Designing an antibody Fv against an ACT domain-containing protein from Flavobacteriaceae

The target, which may be one domain of a larger protein: MNEELSKVVVTLNNKKGIDGLLNTAERFGATQITNYEGIGGRPVFEFSIVAAKEDKFAAALKSEFVDVTAKK

The starting design: VH: EVQLVESGAEVKKPGASVKVSCKASGYTYKYFGIHWVRQAPGQRLEWMGWINFYFGNAKYSQKFQDRVTITRDTSASTAYMELSSLRSEDTAIYYCARPDNDYDDDDDDDDDELLTYWGQGTLVTVSS VL: QSALTQPASVSGSPGQSITISCTGTSSNIGNYDYVSWFQQHPGKAPKLMLYDVSKRPSGVSSRFSGSKSGNTASLTISGLQAEDEADYYCSSNTDDGRRVFGGGTKLTVL

Residues are numbered sequentially along each chain, not by an antibody scheme. All structures and binding effects here come from computation rather than experiment.

The starting Fv sits across a helix and neighboring strands. On the target's helix, heavy-chain Tyr29 packs on Lys15, Tyr103 on Lys16, and Tyr31 on Ile18 and Asp19. Along the strands, heavy-chain Asn52 and Asn57 hydrogen-bond to the target's Asn35, while His35 and Trp50 do the same with its Glu37. The light chain gathers around the target's Ile39. Each variant is made from, and compared with, the best design so far, called the working design.

Variant 1. The mutations are heavy-chain Phe55 to Tyr and Tyr103 to Thr. Phe55 in CDR-H2 packs on the target's Leu22, Gln32, Asn35 and Phe45, and Tyr103 in CDR-H3 on its Lys16. The pair is predicted to impair binding and is dropped. No reliable pose emerges, so new contacts are unknown. A hydroxyl may fit poorly in the partly hydrophobic patch, but the mutations cannot be judged separately.

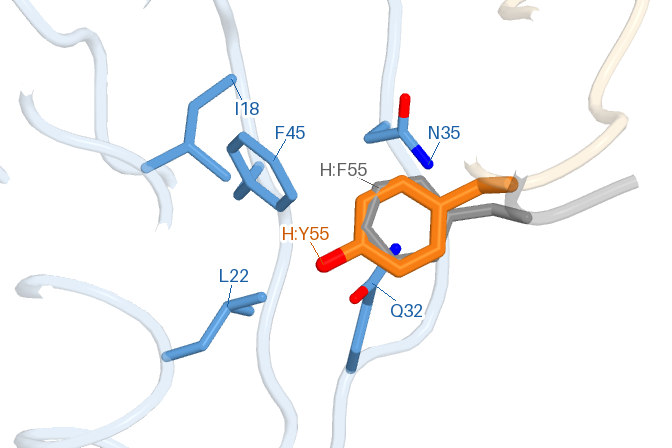
Heavy-chain Phe55 to Tyr near the target's Leu22, Gln32, Asn35 and Phe45, with the old side chain gray, the new one orange and target residues blue. Each close-up shows one of several predicted models, with close polar atoms joined by dashes; a bond that most other predictions lack is treated as absent in the text.

Variant 2. Light-chain Asn93 to Ile alters a CDR-L3 residue that hydrogen-bonds to the backbone of the target's Gly38. The variant is expected to be a weaker binder, so Asn stays. Its placement is uncertain, but an Ile side chain cannot hydrogen-bond, which probably leaves that backbone without a partner.

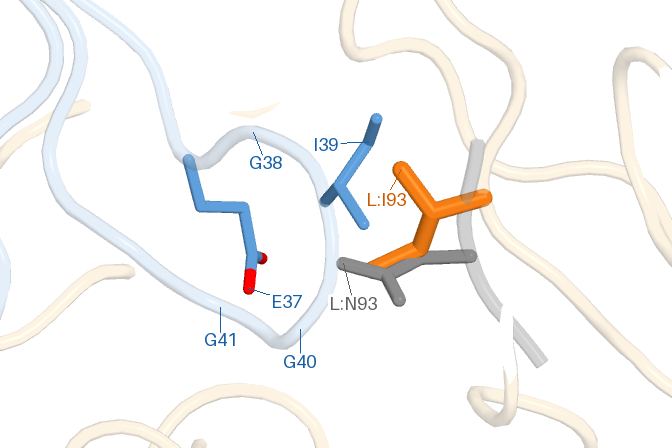
Light-chain Asn93 to Ile beside the target's Glu37 through Gly41.

Variant 3. Heavy-chain Tyr31 to Arg comes with heavy-chain Asn101 to Gln. Tyr31 in CDR-H1 packs on the target's Ile18 and Asp19 and hydrogen-bonds to the latter; Asn101 in CDR-H3 only grazes its Lys15. The result is inferior by the score and is set aside, with no dependable pose. Arg could in principle pair with an aspartate but may replace the ring's packing poorly. Gln could also contribute.

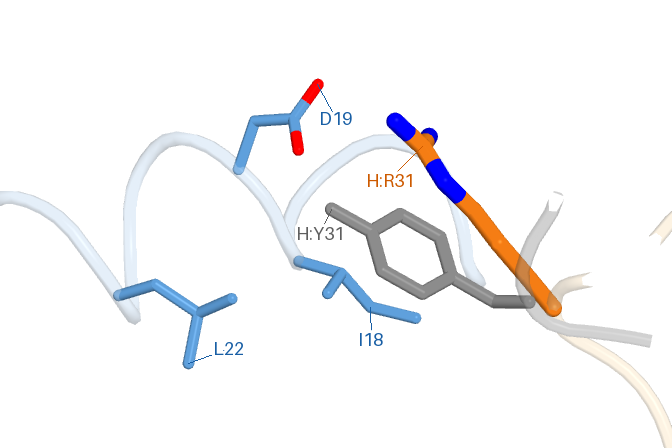
Heavy-chain Tyr31 to Arg, laid onto the earlier pose, with the target's Ile18, Asp19 and Leu22.

Variant 4. Light-chain Gly97 to Thr adds a side chain where CDR-L3 brushes the target's Tyr36 and Glu37. This is predicted to diminish binding, and Gly is retained. The complex cannot be modelled with confidence. There may be no room for a side chain, or the loop may need glycine's backbone freedom.

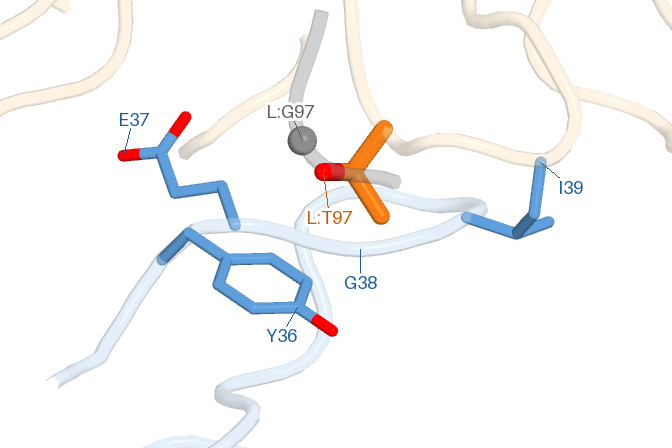
Light-chain Gly97 to Thr, laid onto the earlier pose, near the target's Tyr36 through Ile39.

Variant 5. Heavy-chain Pro99 to Gly is combined with light-chain Tyr34 to Arg. Pro99 in CDR-H3 has no lasting target contact, while Tyr34 in CDR-L1 packs on the target's Ile39 and Gly40. A weaker binder is expected, and neither mutation is kept. With no settled pose, the cause stays open: Gly may loosen the loop, or Arg may be repelled by the target's nearby Arg42.

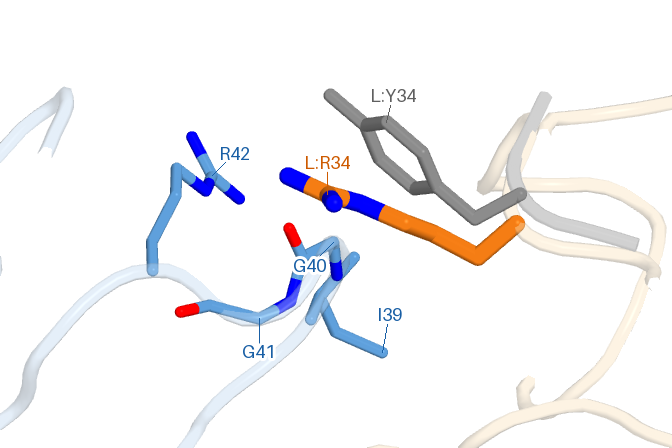
Light-chain Tyr34 to Arg, laid onto the earlier pose, with the target's Ile39 through Arg42.

Variant 6. Heavy-chain Tyr31 to Ser and Phe55 to Trp change the rings resting on the target's Ile18 and Asp19 and on its patch around Leu22 and Phe45, respectively. Together they are predicted to impair binding and are discarded. The pose is unreliable. Ser probably gives up packing and Trp may be too bulky, though either alone could explain the result.

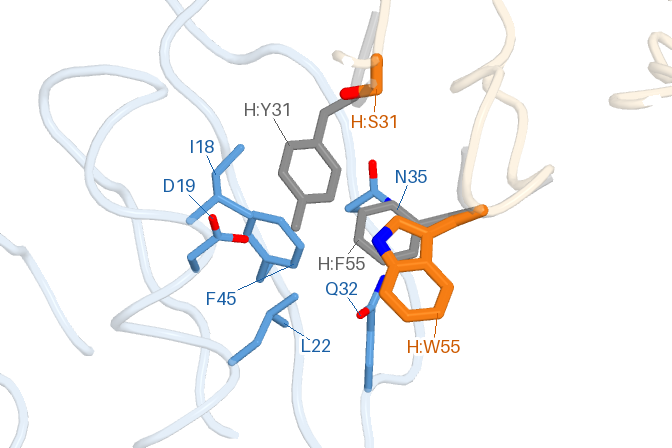
Heavy-chain Phe55 to Trp and Tyr31 to Ser, laid onto the earlier pose, with the target's Ile18, Asp19, Leu22 and Phe45.

Variant 7. Heavy-chain Lys59 to Glu reverses a CDR-H2 charge in light contact with the target's Tyr36. By the score this is inferior, so Lys remains. No convincing pose results, and so faint a contact explains little. Repulsion from the target's Glu37 is one possibility.

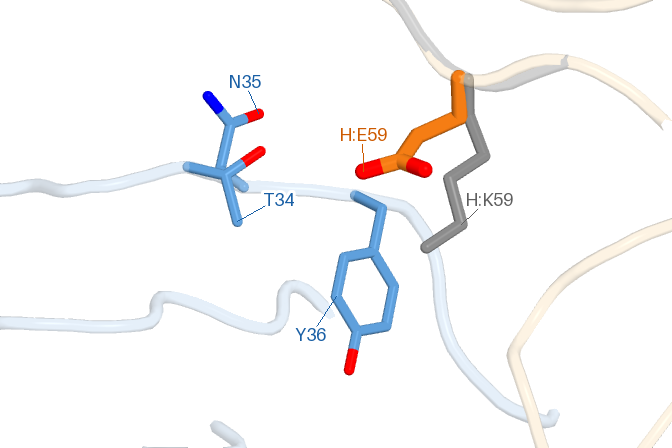
Heavy-chain Lys59 to Glu, laid onto the earlier pose, near the target's Thr34, Asn35 and Tyr36.

Variant 8. The mutations are light-chain Tyr32 to Phe and Gly97 to His. Tyr32 in CDR-L1 packs on the target's Ile39, and Gly97 skims its Tyr36 and Glu37. The combination is predicted to diminish binding and is not adopted. Its pose is uncertain. Since Phe preserves the ring and Thr at light-chain 97 also fared poorly, losing the glycine is the likelier cause.

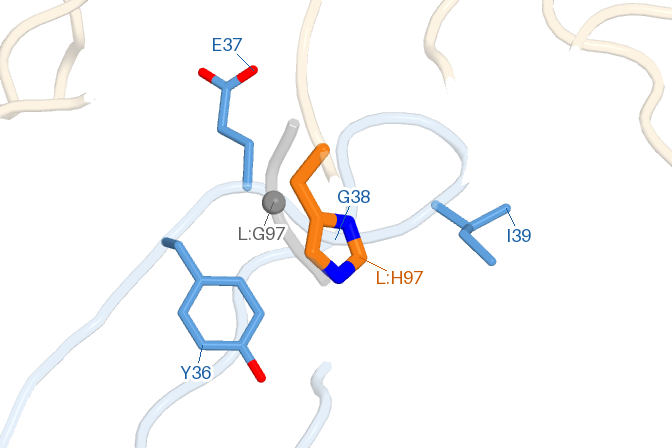
Light-chain Gly97 to His beside the target's Tyr36 through Ile39.

Variant 9. Heavy-chain Phe32 to Tyr accompanies heavy-chain Asn52 to Ser. Phe32 in CDR-H1 has no consistent target contact; Asn52 in CDR-H2 packs on and hydrogen-bonds to the target's Asn35. The pair is predicted to improve binding and enters the working design. Tyr32 just reaches the target's Lys15, and Ser52 only brushes its Asn35. Elsewhere, the heavy-chain Tyr31 backbone gains a hydrogen bond to the target's Lys15, light-chain Tyr34 gains one to its Arg42, and light-chain Asn93 packs on its Ile39. The Fv may settle more snugly overall, though neither mutation can take the credit alone.

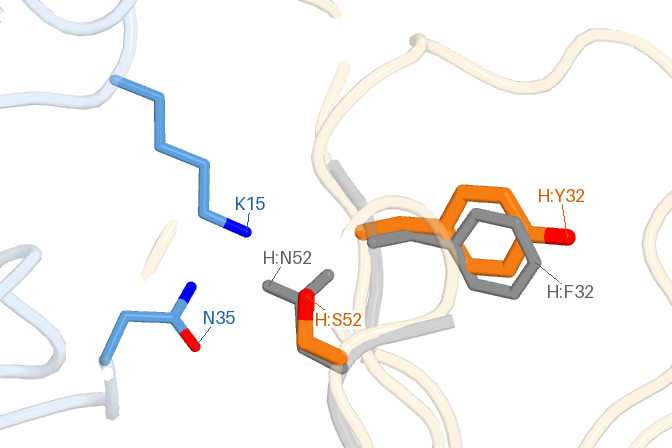
Heavy-chain Asn52 to Ser and Phe32 to Tyr with the target's Lys15 and Asn35.

Variant 10. Heavy-chain Tyr103 to Glu replaces a ring now packing on the target's Lys15 and Lys16. Predicted binding is essentially unchanged, and the working design keeps Tyr. Glu makes no stable contact, and light-chain Tyr34 loses its bond to the target's Arg42. The ring seems dispensable, or general attraction to the lysines may offset its loss.

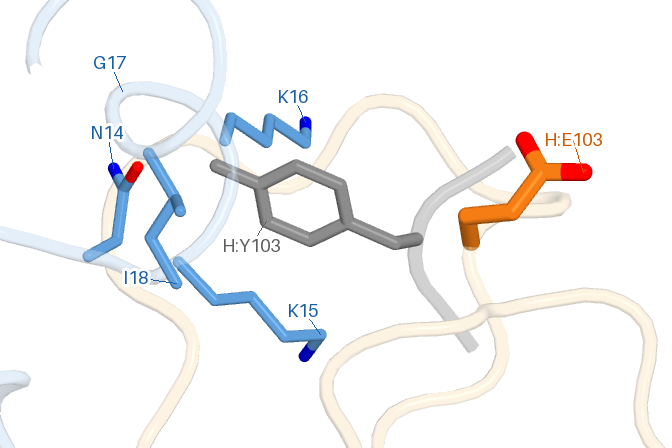
Heavy-chain Tyr103 to Glu near the target's Asn14 through Ile18.

Variant 11. Heavy-chain Tyr103 to His is paired with light-chain Tyr34 to Met. The first ring lies on the target's Lys15 and Lys16; the second packs on its Ile39 and Gly40 and hydrogen-bonds to its Arg42. This is expected to be a much weaker binder and is rejected. No trustworthy pose is found. Because heavy-chain 103 tolerated Glu, suspicion leans toward Met, a flexible, nonpolar side chain beside exposed target backbone.

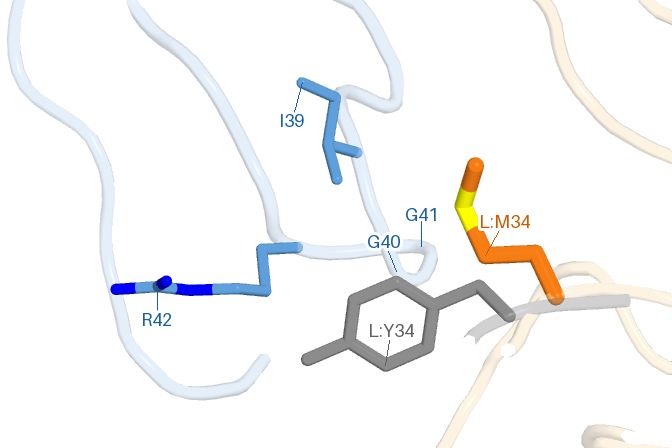
Light-chain Tyr34 to Met with the target's Ile39 through Arg42.

Variant 12. Light-chain Tyr34 to Trp comes with light-chain Asp95 to Trp. Tyr34 contacts the target's Ile39, Gly40 and Arg42, while Asp95 in CDR-L3 now only grazes its Tyr36, Gly38 and Ile39. The variant is far inferior by the score and goes no further. Its placement is unresolved, but either large ring could crowd this glycine-rich stretch of the target.

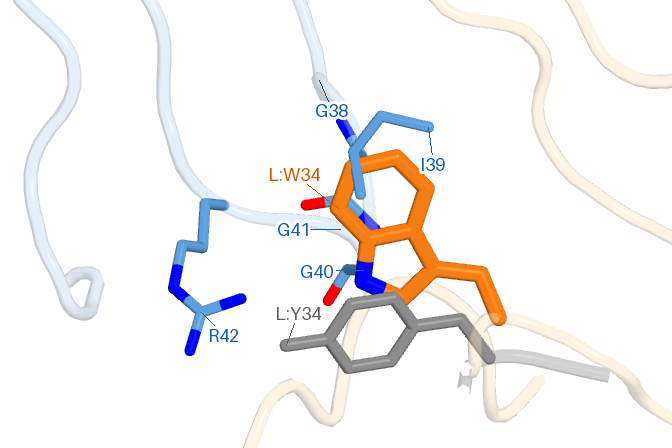
Light-chain Tyr34 to Trp, laid onto the earlier pose, beside the target's Gly38 through Arg42.

Variant 13. Heavy-chain Asn101 to Asp is made with light-chain Asp95 to Glu. Asn101 lightly touches the target's Lys15, and Asp95 its Tyr36, Gly38 and Ile39. The mutations are predicted to boost binding, and both carry forward. Asp101 forms a salt bridge with the target's Lys15, and the longer Glu95 packs on its Ile39. Either gain may help offset two light-chain losses: Asn93's hydrogen bond to the target's Gly40 backbone and Arg99's salt bridge with its Glu37.

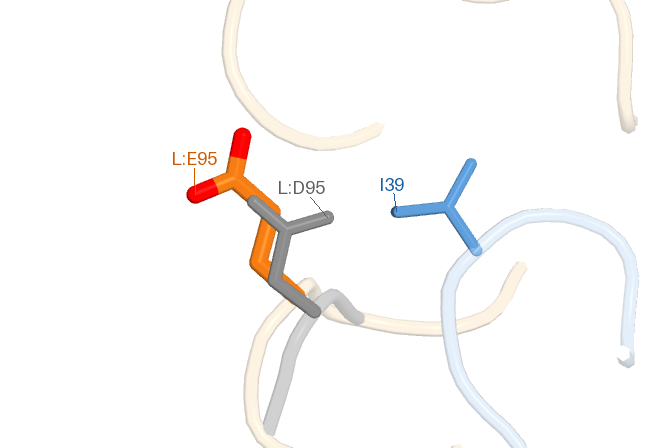
Light-chain Asp95 to Glu next to the target's Ile39.

Variant 14. The mutations are heavy-chain Leu114 to Pro and light-chain Tyr34 to Asn. Leu114 in CDR-H3 has no regular target contact, whereas Tyr34 meets the target's Ile39, Gly40 and Arg42. A stronger binder is expected, and this becomes the working design. Pro114 also stays off the target, Asn34 only brushes its Ile39 and Gly40, and heavy-chain Asp101 gains packing on its Lys15. These contacts do not readily explain the gain. Pro may steady the loop, or compact, polar Asn may fit where Arg, Met and Trp perhaps could not.

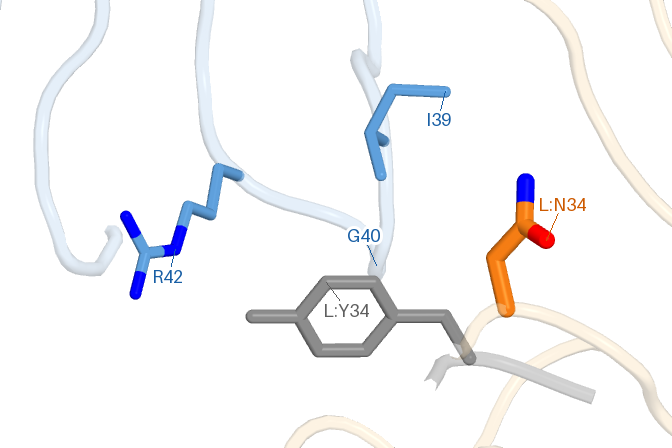
Light-chain Tyr34 to Asn with the target's Ile39, Gly40 and Arg42.

Variant 15. Heavy-chain Pro99 to Arg changes a residue that now makes glancing contact with the target's Glu37. It is predicted to improve binding and joins the working design. Arg packs against Glu37 and forms a salt bridge with it. The benefit probably comes from that reach and charge, which the Gly tried earlier lacks.

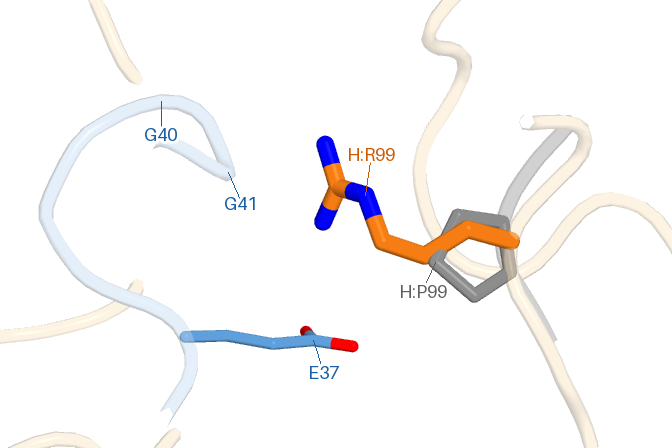
Heavy-chain Pro99 to Arg with the target's Glu37, Gly40 and Gly41.

Variant 16. Heavy-chain Asp112 to Asn neutralizes a CDR-H3 residue that skims the target's Gly40 and Gly41. The two designs are about level by the score, so Asp stays. Asn hydrogen-bonds to the target's Gly41 backbone, but that bond may merely replace one to water.

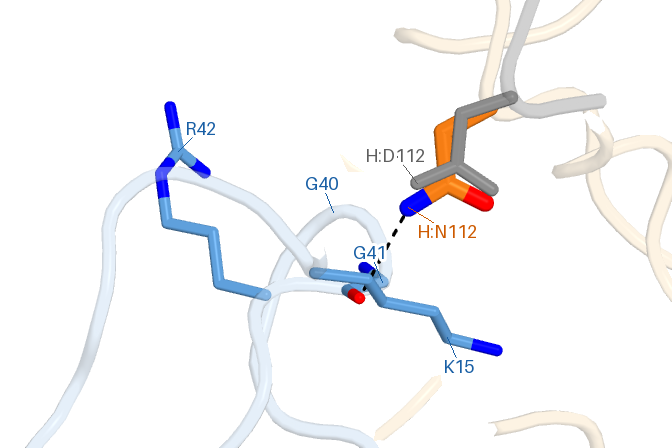
Heavy-chain Asp112 to Asn near the target's Lys15, Gly40, Gly41 and Arg42.

The best design overall is variant 15, predicted to bind far better than the start, with a confidently modelled interface. It carries heavy-chain Tyr32, Ser52, Arg99, Asp101 and Pro114, and light-chain Asn34 and Glu95.

Its sequence: VH: EVQLVESGAEVKKPGASVKVSCKASGYTYKYYGIHWVRQAPGQRLEWMGWISFYFGNAKYSQKFQDRVTITRDTSASTAYMELSSLRSEDTAIYYCARRDDDYDDDDDDDDDEPLTYWGQGTLVTVSS VL: QSALTQPASVSGSPGQSITISCTGTSSNIGNYDNVSWFQQHPGKAPKLMLYDVSKRPSGVSSRFSGSKSGNTASLTISGLQAEDEADYYCSSNTEDGRRVFGGGTKLTVL

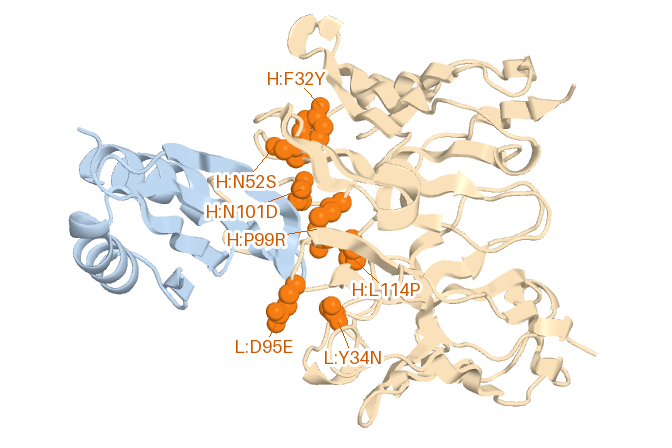
The final complex, target pale blue and binder pale orange, with side chains that differ from the start as orange spheres.

The predictions favor a binder that complements this target's charges. The clearest case is the target's Glu37, met by heavy-chain Arg99 and by hydrogen bonds from His35 and Trp50. On the helix, basic heavy-chain Lys30 pairs with the target's Asp19, and acidic Asp101 lies against its Lys15, though the final model shows packing there rather than a salt bridge.

They also favor keeping aromatic rings at heavy-chain 31, over the target's Ile18 and Asp19, and at heavy-chain 55, where Phe covers its Leu22 and Phe45. Along the strands, the target's Asn35 and Gly38 backbone suit polar amides, supplied by heavy-chain Asn57 and light-chain Asn93. Its Ile39 is cradled by light-chain Tyr32, Asn34 and Glu95.

The predictions argue against a side chain at light-chain 97, a hydrophobic one at light-chain 93 and an acid at heavy-chain 59. Less certainly, since these came in pairs, they disfavor Arg, Met or Trp at light-chain 34, Trp at light-chain 95, and anything larger than Phe at heavy-chain 55.